The target is large ribosomal subunit protein uL10 from Pelagibacter ubique.

Target sequence: MNKEQKKNYISEMETQFQNNEAVMVTHYQGLTMSQLDELRAQMREHGIKFTITKNRITKIALEKTKCKELSNLFTGATAVAFSNDAIISARILSKFAKTNESLKLLGGIMGNEVLDQAAVQNVANLPTLDEARANLVGILATPASKLVSILLARSEKMSSLSPENS

Starting minibinder sequence: SEAEAREFRRELEEAMGMMFLHADYLARRDPELGKAQARYYLRVLDESAGLVGSESDRRIYEDVAGIYRAKLRAILQ

Predicted structure:
């Protein structure tokens, strides 16, 4: 890349990192060109910008954006999905990763919140806006069900450390 | 154990964090729906406290829940 190309790359990436509600960072090492093209087509279908990144220059672009904390994820063969809907983005990436094991979800940003790898997987399971509207309030409450499951599992574990049926 | 208590706290933070992320996501796109979802999650946090068995676990629960109640209430503003 020449000087002008590097400046243009940095400027565009700064804009993408700052202005998108959702940023998802992936490793695509081991994906075939056909698999990568399929992922790009799915991303395009949903209006998601999916960009293979040049780590050193991308880290420069991150510094003045809300995505600064993602800098350590940019090692190896990285690509970034930029979108305005974190749930839709995470869901597409998560589903693609299930059938294309070489794709790894590393983390991301949702609004102003930093997501680690586990958080991205969990965001993929949250109800979308359309799903929430179709089922108004509460019934698609996956986070609430998870909380109850954690508490019930903890209660059962504590009970097994005491005499049962006493 | 100390390790099991830290894992319990981590699991609570993850689950309650998802409640906030979801309500916030909805509120930015549909304010009335997001507020309704935030109110529902606040109710879940209050009612689920009764499922916490030990006093040590309740202290952990209320510490984490206090953080996320504040975040969810901010959505109602």

Every structure and outcome described here comes from a model's prediction, not from an experiment.

For the variant with alanine in place of Gln37, isoleucine in place of Val44 and phenylalanine in place of Tyr68, predicted binding deteriorates. In the parent, the best design so far, Gln37 grazes target Val137 and Gly138, Val44 rests on target Ala144, and Tyr68 makes no lasting contact. The variant cannot be placed reliably on the target, so the cause stays open.

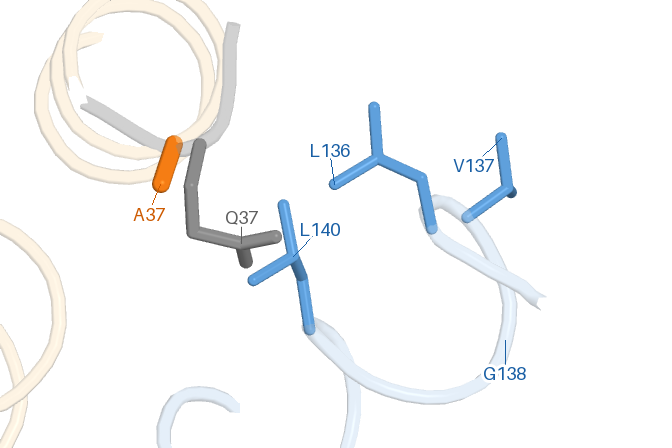
Alanine in place of Gln37 near target Val137 and Gly138, with the old side chain gray, the new one orange and target residues blue. In every panel, a dashed line is a polar contact in that particular model; the text counts only contacts that most of the models share.

For the binder carrying valine in place of Ala15 and leucine in place of both Met19 and Tyr25, modelled association is strongly disfavored relative to the parent. Ala15 and Met19 originally meet target Leu147, while Tyr25 hydrogen-bonds to target Asp85 and the Leu129 backbone. Leucine cannot make those bonds, a plausible cost, although no dependable complex emerges to confirm it.

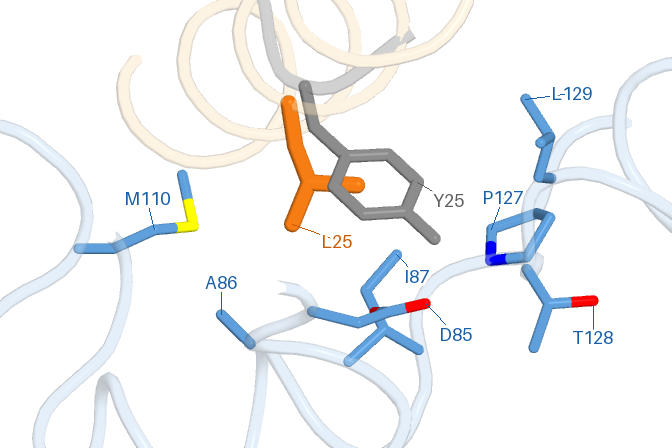
Leucine in place of Tyr25, among target Asp85, Ile87, Met110 and Leu129.

When introduced together, alanine in place of Gln37, methionine in place of Tyr41 and tyrosine in place of Leu51 impair predicted binding. The parent's Tyr41 touches target Pro143, and its Leu51 lies against target Val148 and Leu151. A ring may fit poorly at position 51, but the variant's placement is too uncertain to tell.

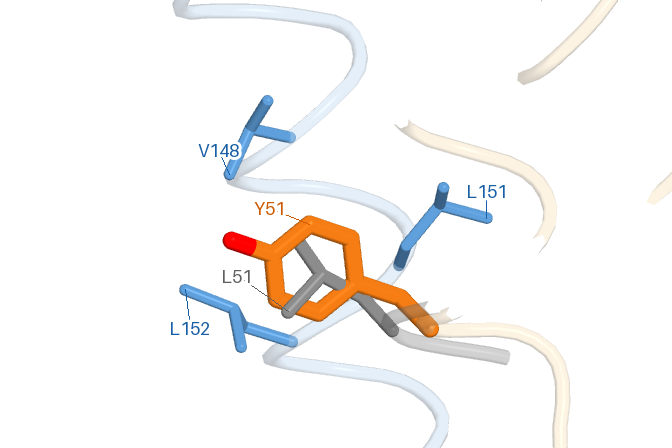
Tyrosine in place of Leu51, beside target Val148, Leu151 and Leu152.

One substitution is made to the binder: asparagine in place of Arg28. The computed outcome is essentially no change, and the parent stays. The shorter, neutral side chain gives up a salt bridge with target Glu21, which suggests that this charge pair contributes little.

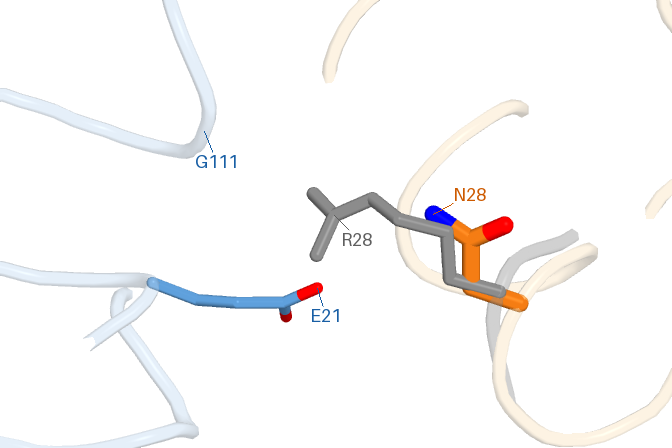
Asparagine in place of Arg28, near target Glu21 and Gly111.

With phenylalanine in place of Leu33, binding is predicted to improve. Leucine reaches target Ala132, whereas the larger ring also lies against target Arg133, probably covering that helix more fully. Elsewhere, binder Arg29 gains a salt bridge with target Asp85 and binder Leu21 reaches target Leu115, while binder Tyr25 lets go of target Leu129. This variant becomes the parent.

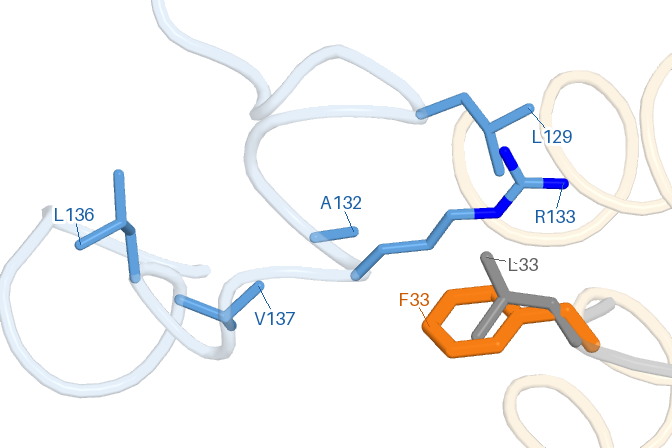
Phenylalanine in place of Leu33, beside target Ala132 and Arg133.

For the binder carrying aspartate in place of Glu11, lysine in place of Leu26 and phenylalanine in place of Tyr40, predicted association is strongly disfavored. The original residues contact target Ile150, Leu129 and Ala144, respectively. A charge against nonpolar Leu129 may be costly, but there is no trustworthy bound structure to check.

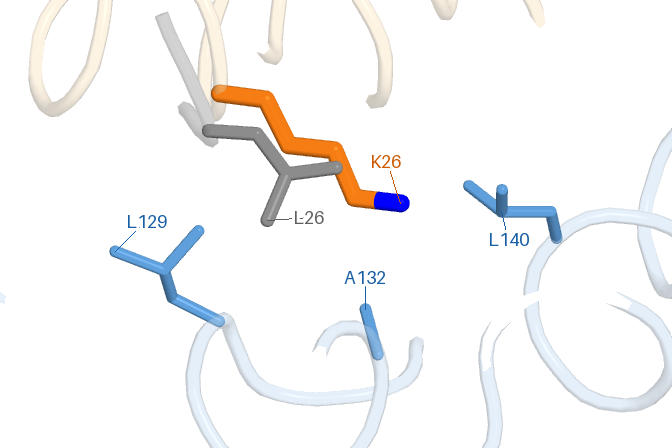
Lysine in place of Leu26, near target Leu129, Ala132 and Leu140.

When introduced together, glycine in place of Glu14, leucine in place of Met18, isoleucine in place of Phe33 and lysine in place of Tyr61 impair modelled binding. Position 14 loses its hydrogen bond to target Asn122, position 18 trades target Ala119 and Val123 for Lys146, and position 33 leaves target Ala132. Any of these could matter, and glycine may also loosen the first helix.

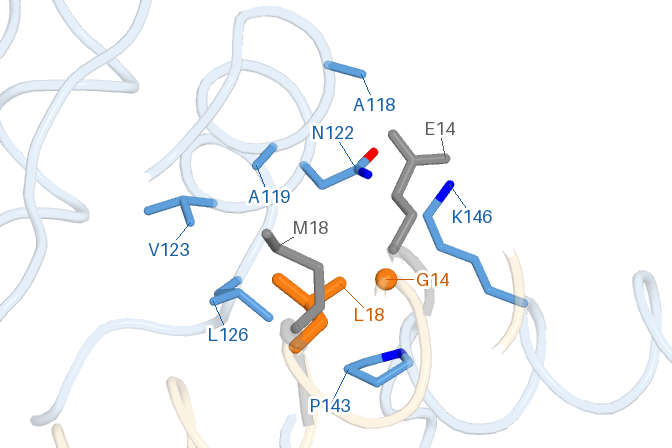
Leucine in place of Met18 and glycine in place of Glu14, near target Ala119, Asn122 and Val123.

The binder receives proline in place of Met18, isoleucine in place of Leu21 and aspartate in place of Tyr40. The predicted outcome is a decline. Methionine spans target Ala119, Asn122, Val123, Leu126 and Pro143, whereas proline only brushes Asn122 and may distort the helix. Ile21 keeps target Met110 but loses Glu113 and Leu115, and Asp40 leaves target Ala144.

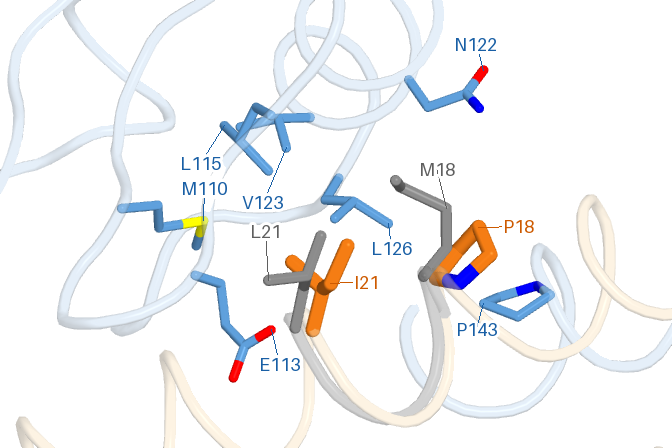
Proline in place of Met18 and isoleucine in place of Leu21, near target Met110, Leu115 and Asn122.

For the variant with histidine in place of Tyr41, isoleucine in place of Val44 and asparagine in place of Leu51, computed binding improves. Ile44 retains target Ala144, but His41 loses target Pro143, and Asn51 releases target Leu151 and Leu152. These thinner contacts do not explain the gain. All three substitutions pass into the new parent.

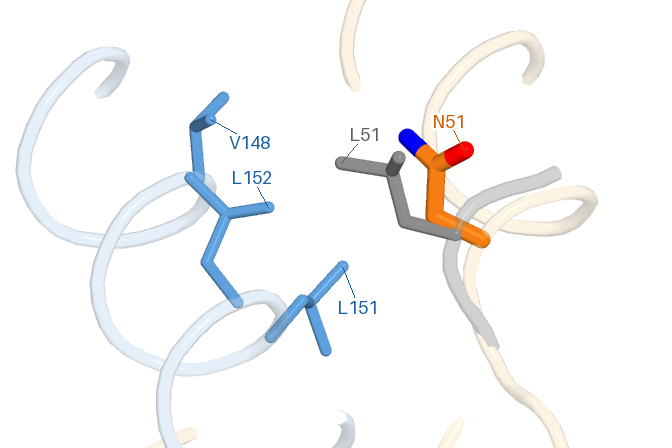
Asparagine in place of Leu51, near target Val148, Leu151 and Leu152.

For the binder carrying leucine in place of both Phe33 and His41, alanine in place of Ser48 and histidine in place of Asn51, modelled association is strongly disfavored. Leu33 keeps target Ala132 and Arg133 but misses Leu129, which the ring reaches in this parent. The other substituted positions make marginal contact at most, before or after. Binder Met18 also loses target Pro143, yet these shifts hardly account for so large a drop.

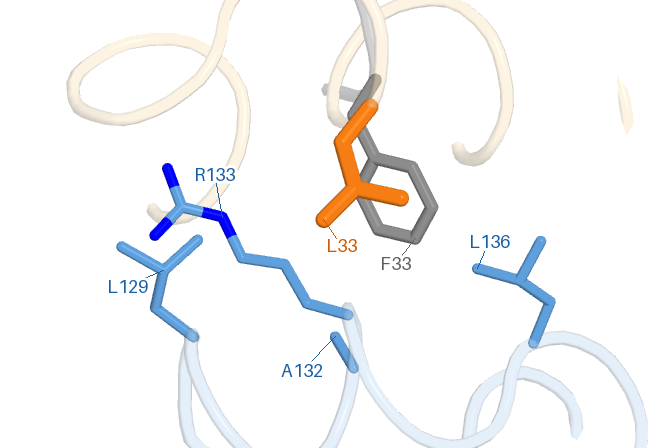
Leucine in place of Phe33, beside target Leu129, Ala132 and Arg133.

When introduced together, leucine in place of Ala15, lysine in place of His22 and phenylalanine in place of Tyr25 severely impair predicted binding. The parent's His22 hydrogen-bonds to the backbone of target Pro127, and its Tyr25 to target Asp85. Phenylalanine lacks the hydroxyl, lysine has a different shape from histidine, and leucine adds bulk near target Leu147. Each remains only a suspect, since no reliable complex is obtained.

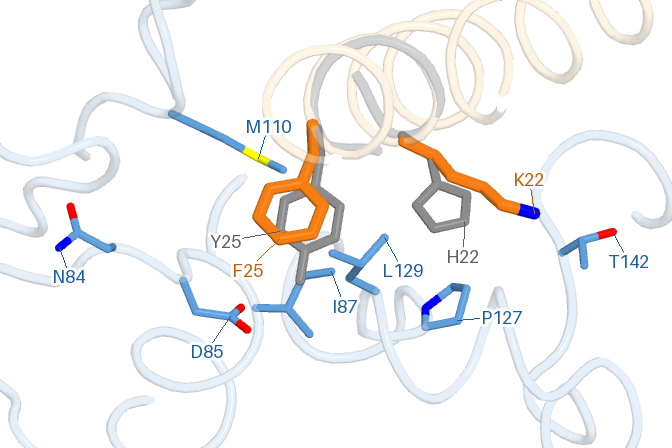
Phenylalanine in place of Tyr25 and lysine in place of His22, near target Asp85 and Pro127.

The binder receives lysine in place of Asp30, valine in place of Asp57 and histidine in place of both Tyr40 and Tyr61. The expected outcome is little change in binding, so the parent stays. Salt bridges to target Arg133 and Arg154 disappear, and Lys30 brings a like charge near Arg133. New contacts may compensate: Val57 meets target Met158, His40 meets target Leu140, and binder Glu11 pairs with Arg154.

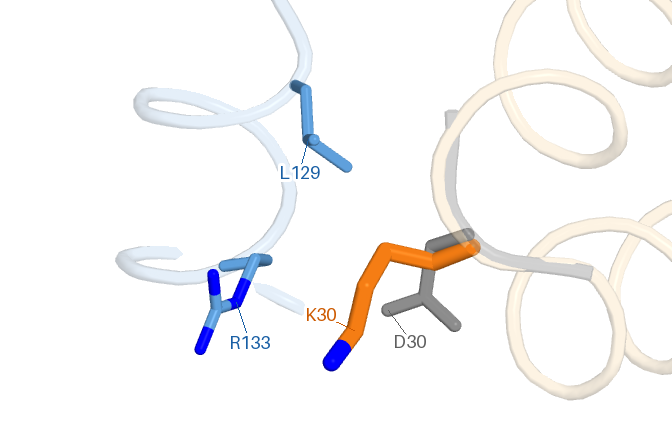
Lysine in place of Asp30, beside target Leu129 and Arg133.

For the variant with aspartate in place of Glu11, methionine in place of Leu26 and isoleucine in place of Leu45, predicted binding holds about level, and the parent is retained. Each position keeps its target neighbor: Ile150, Leu129 and, faintly, Leu147, respectively. Tolerance of Asp11 here points toward Lys26 or Phe40 as the cause of the earlier steep decline.

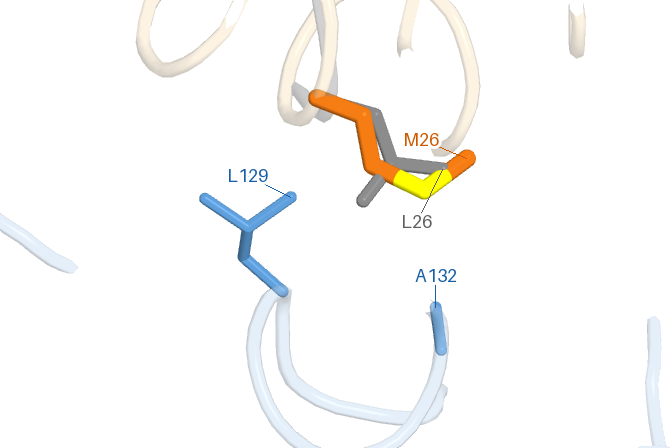
Methionine in place of Leu26, beside target Leu129 and Ala132.

For the binder carrying isoleucine in place of Leu12, arginine in place of Ala15 and tyrosine in place of Arg28, computed association is on par with the parent, which is kept. Ile12 settles on target Leu147, Arg15 extends from there to target Lys146 and Ile150, and position 28 remains peripheral. Binder Phe8 and Glu11 lose Ile150, perhaps cancelling the gains. Position 15 apparently has room for a long, flexible side chain.

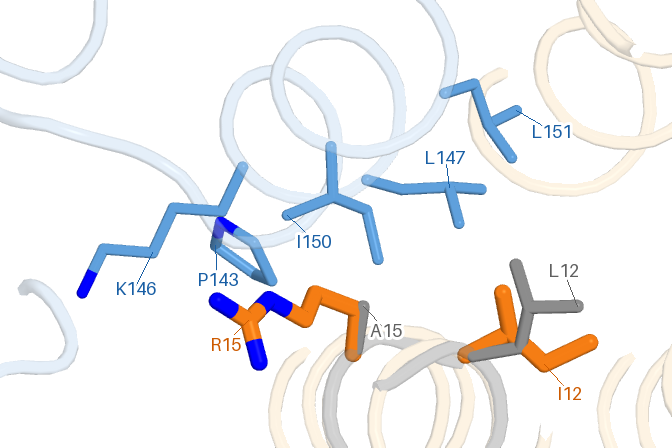
Arginine in place of Ala15 and isoleucine in place of Leu12, near target Lys146, Leu147 and Ile150.

When introduced together, glycine in place of Ala5, alanine in place of Val52 and glutamate in place of both Tyr40 and Ser56 improve predicted binding. Ala52 gives up target Leu151, which binder Asn51 now contacts. Position 5 still only skims target Arg154, and neither glutamate engages the target steadily, so the contacts leave the gain unexplained. All four substitutions are kept.

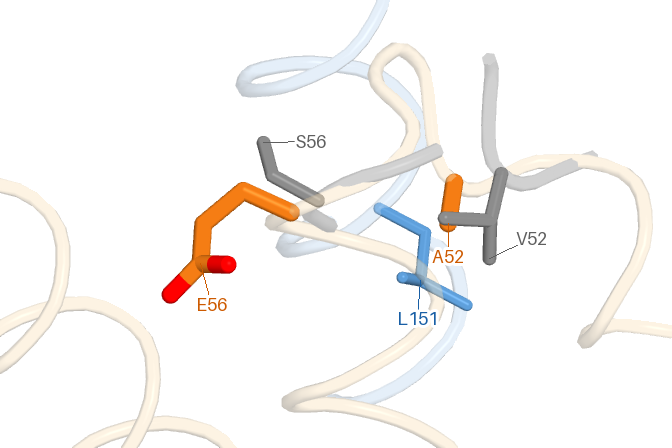
Alanine in place of Val52 and glutamate in place of Ser56, with target Leu151.

This last variant is the best overall and is predicted to bind far better than the starting design. It carries Gly5, Phe33, Glu40, His41, Ile44, Asn51, Ala52 and Glu56.

Final sequence: SEAEGREFRRELEEAMGMMFLHADYLARRDPEFGKAQAREHLRILDESAGNAGSEEDRRIYEDVAGIYRAKLRAILQ

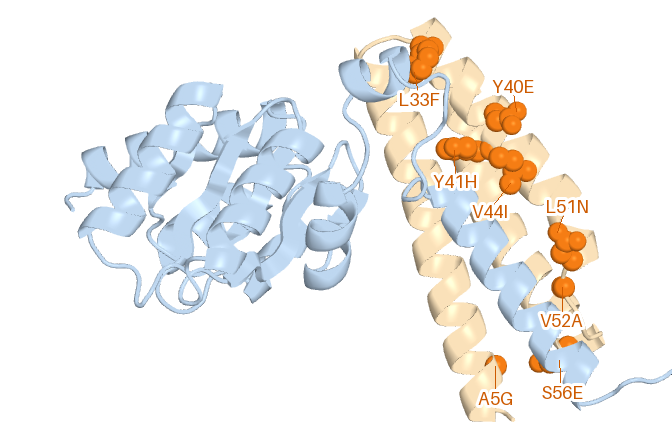
The final complex, with the target pale blue, the binder pale orange and side chains that differ from the start as orange spheres.

The predictions favor a binder whose first helix carries most of the interface. Nonpolar Phe8, Ala15, Met16 and Met19 line the target helix bearing Leu147, Ile150 and Leu151. Flexible Met18 spans target Val123 and Pro143, Leu21 covers target Met110, and leucine or methionine at position 26 suits target Leu129. His22 and Tyr25 supply rings that also hydrogen-bond, to the target's Pro127 backbone and Asp85. On the second helix, aromatic Phe33 against target Ala132 and Arg133 is the only substitution shown to help modelled binding on its own.

The salt bridges from binder positions 28, 30 and 57 appear negotiable, and positions 40, 41 and 51 accept polar side chains in some combinations. The predictions disfavor combinations that replace His22 or Tyr25, put a charge at position 26, remove the ring at position 33, or place proline or glycine in the middle of the first helix, although none of these substitutions is tested alone.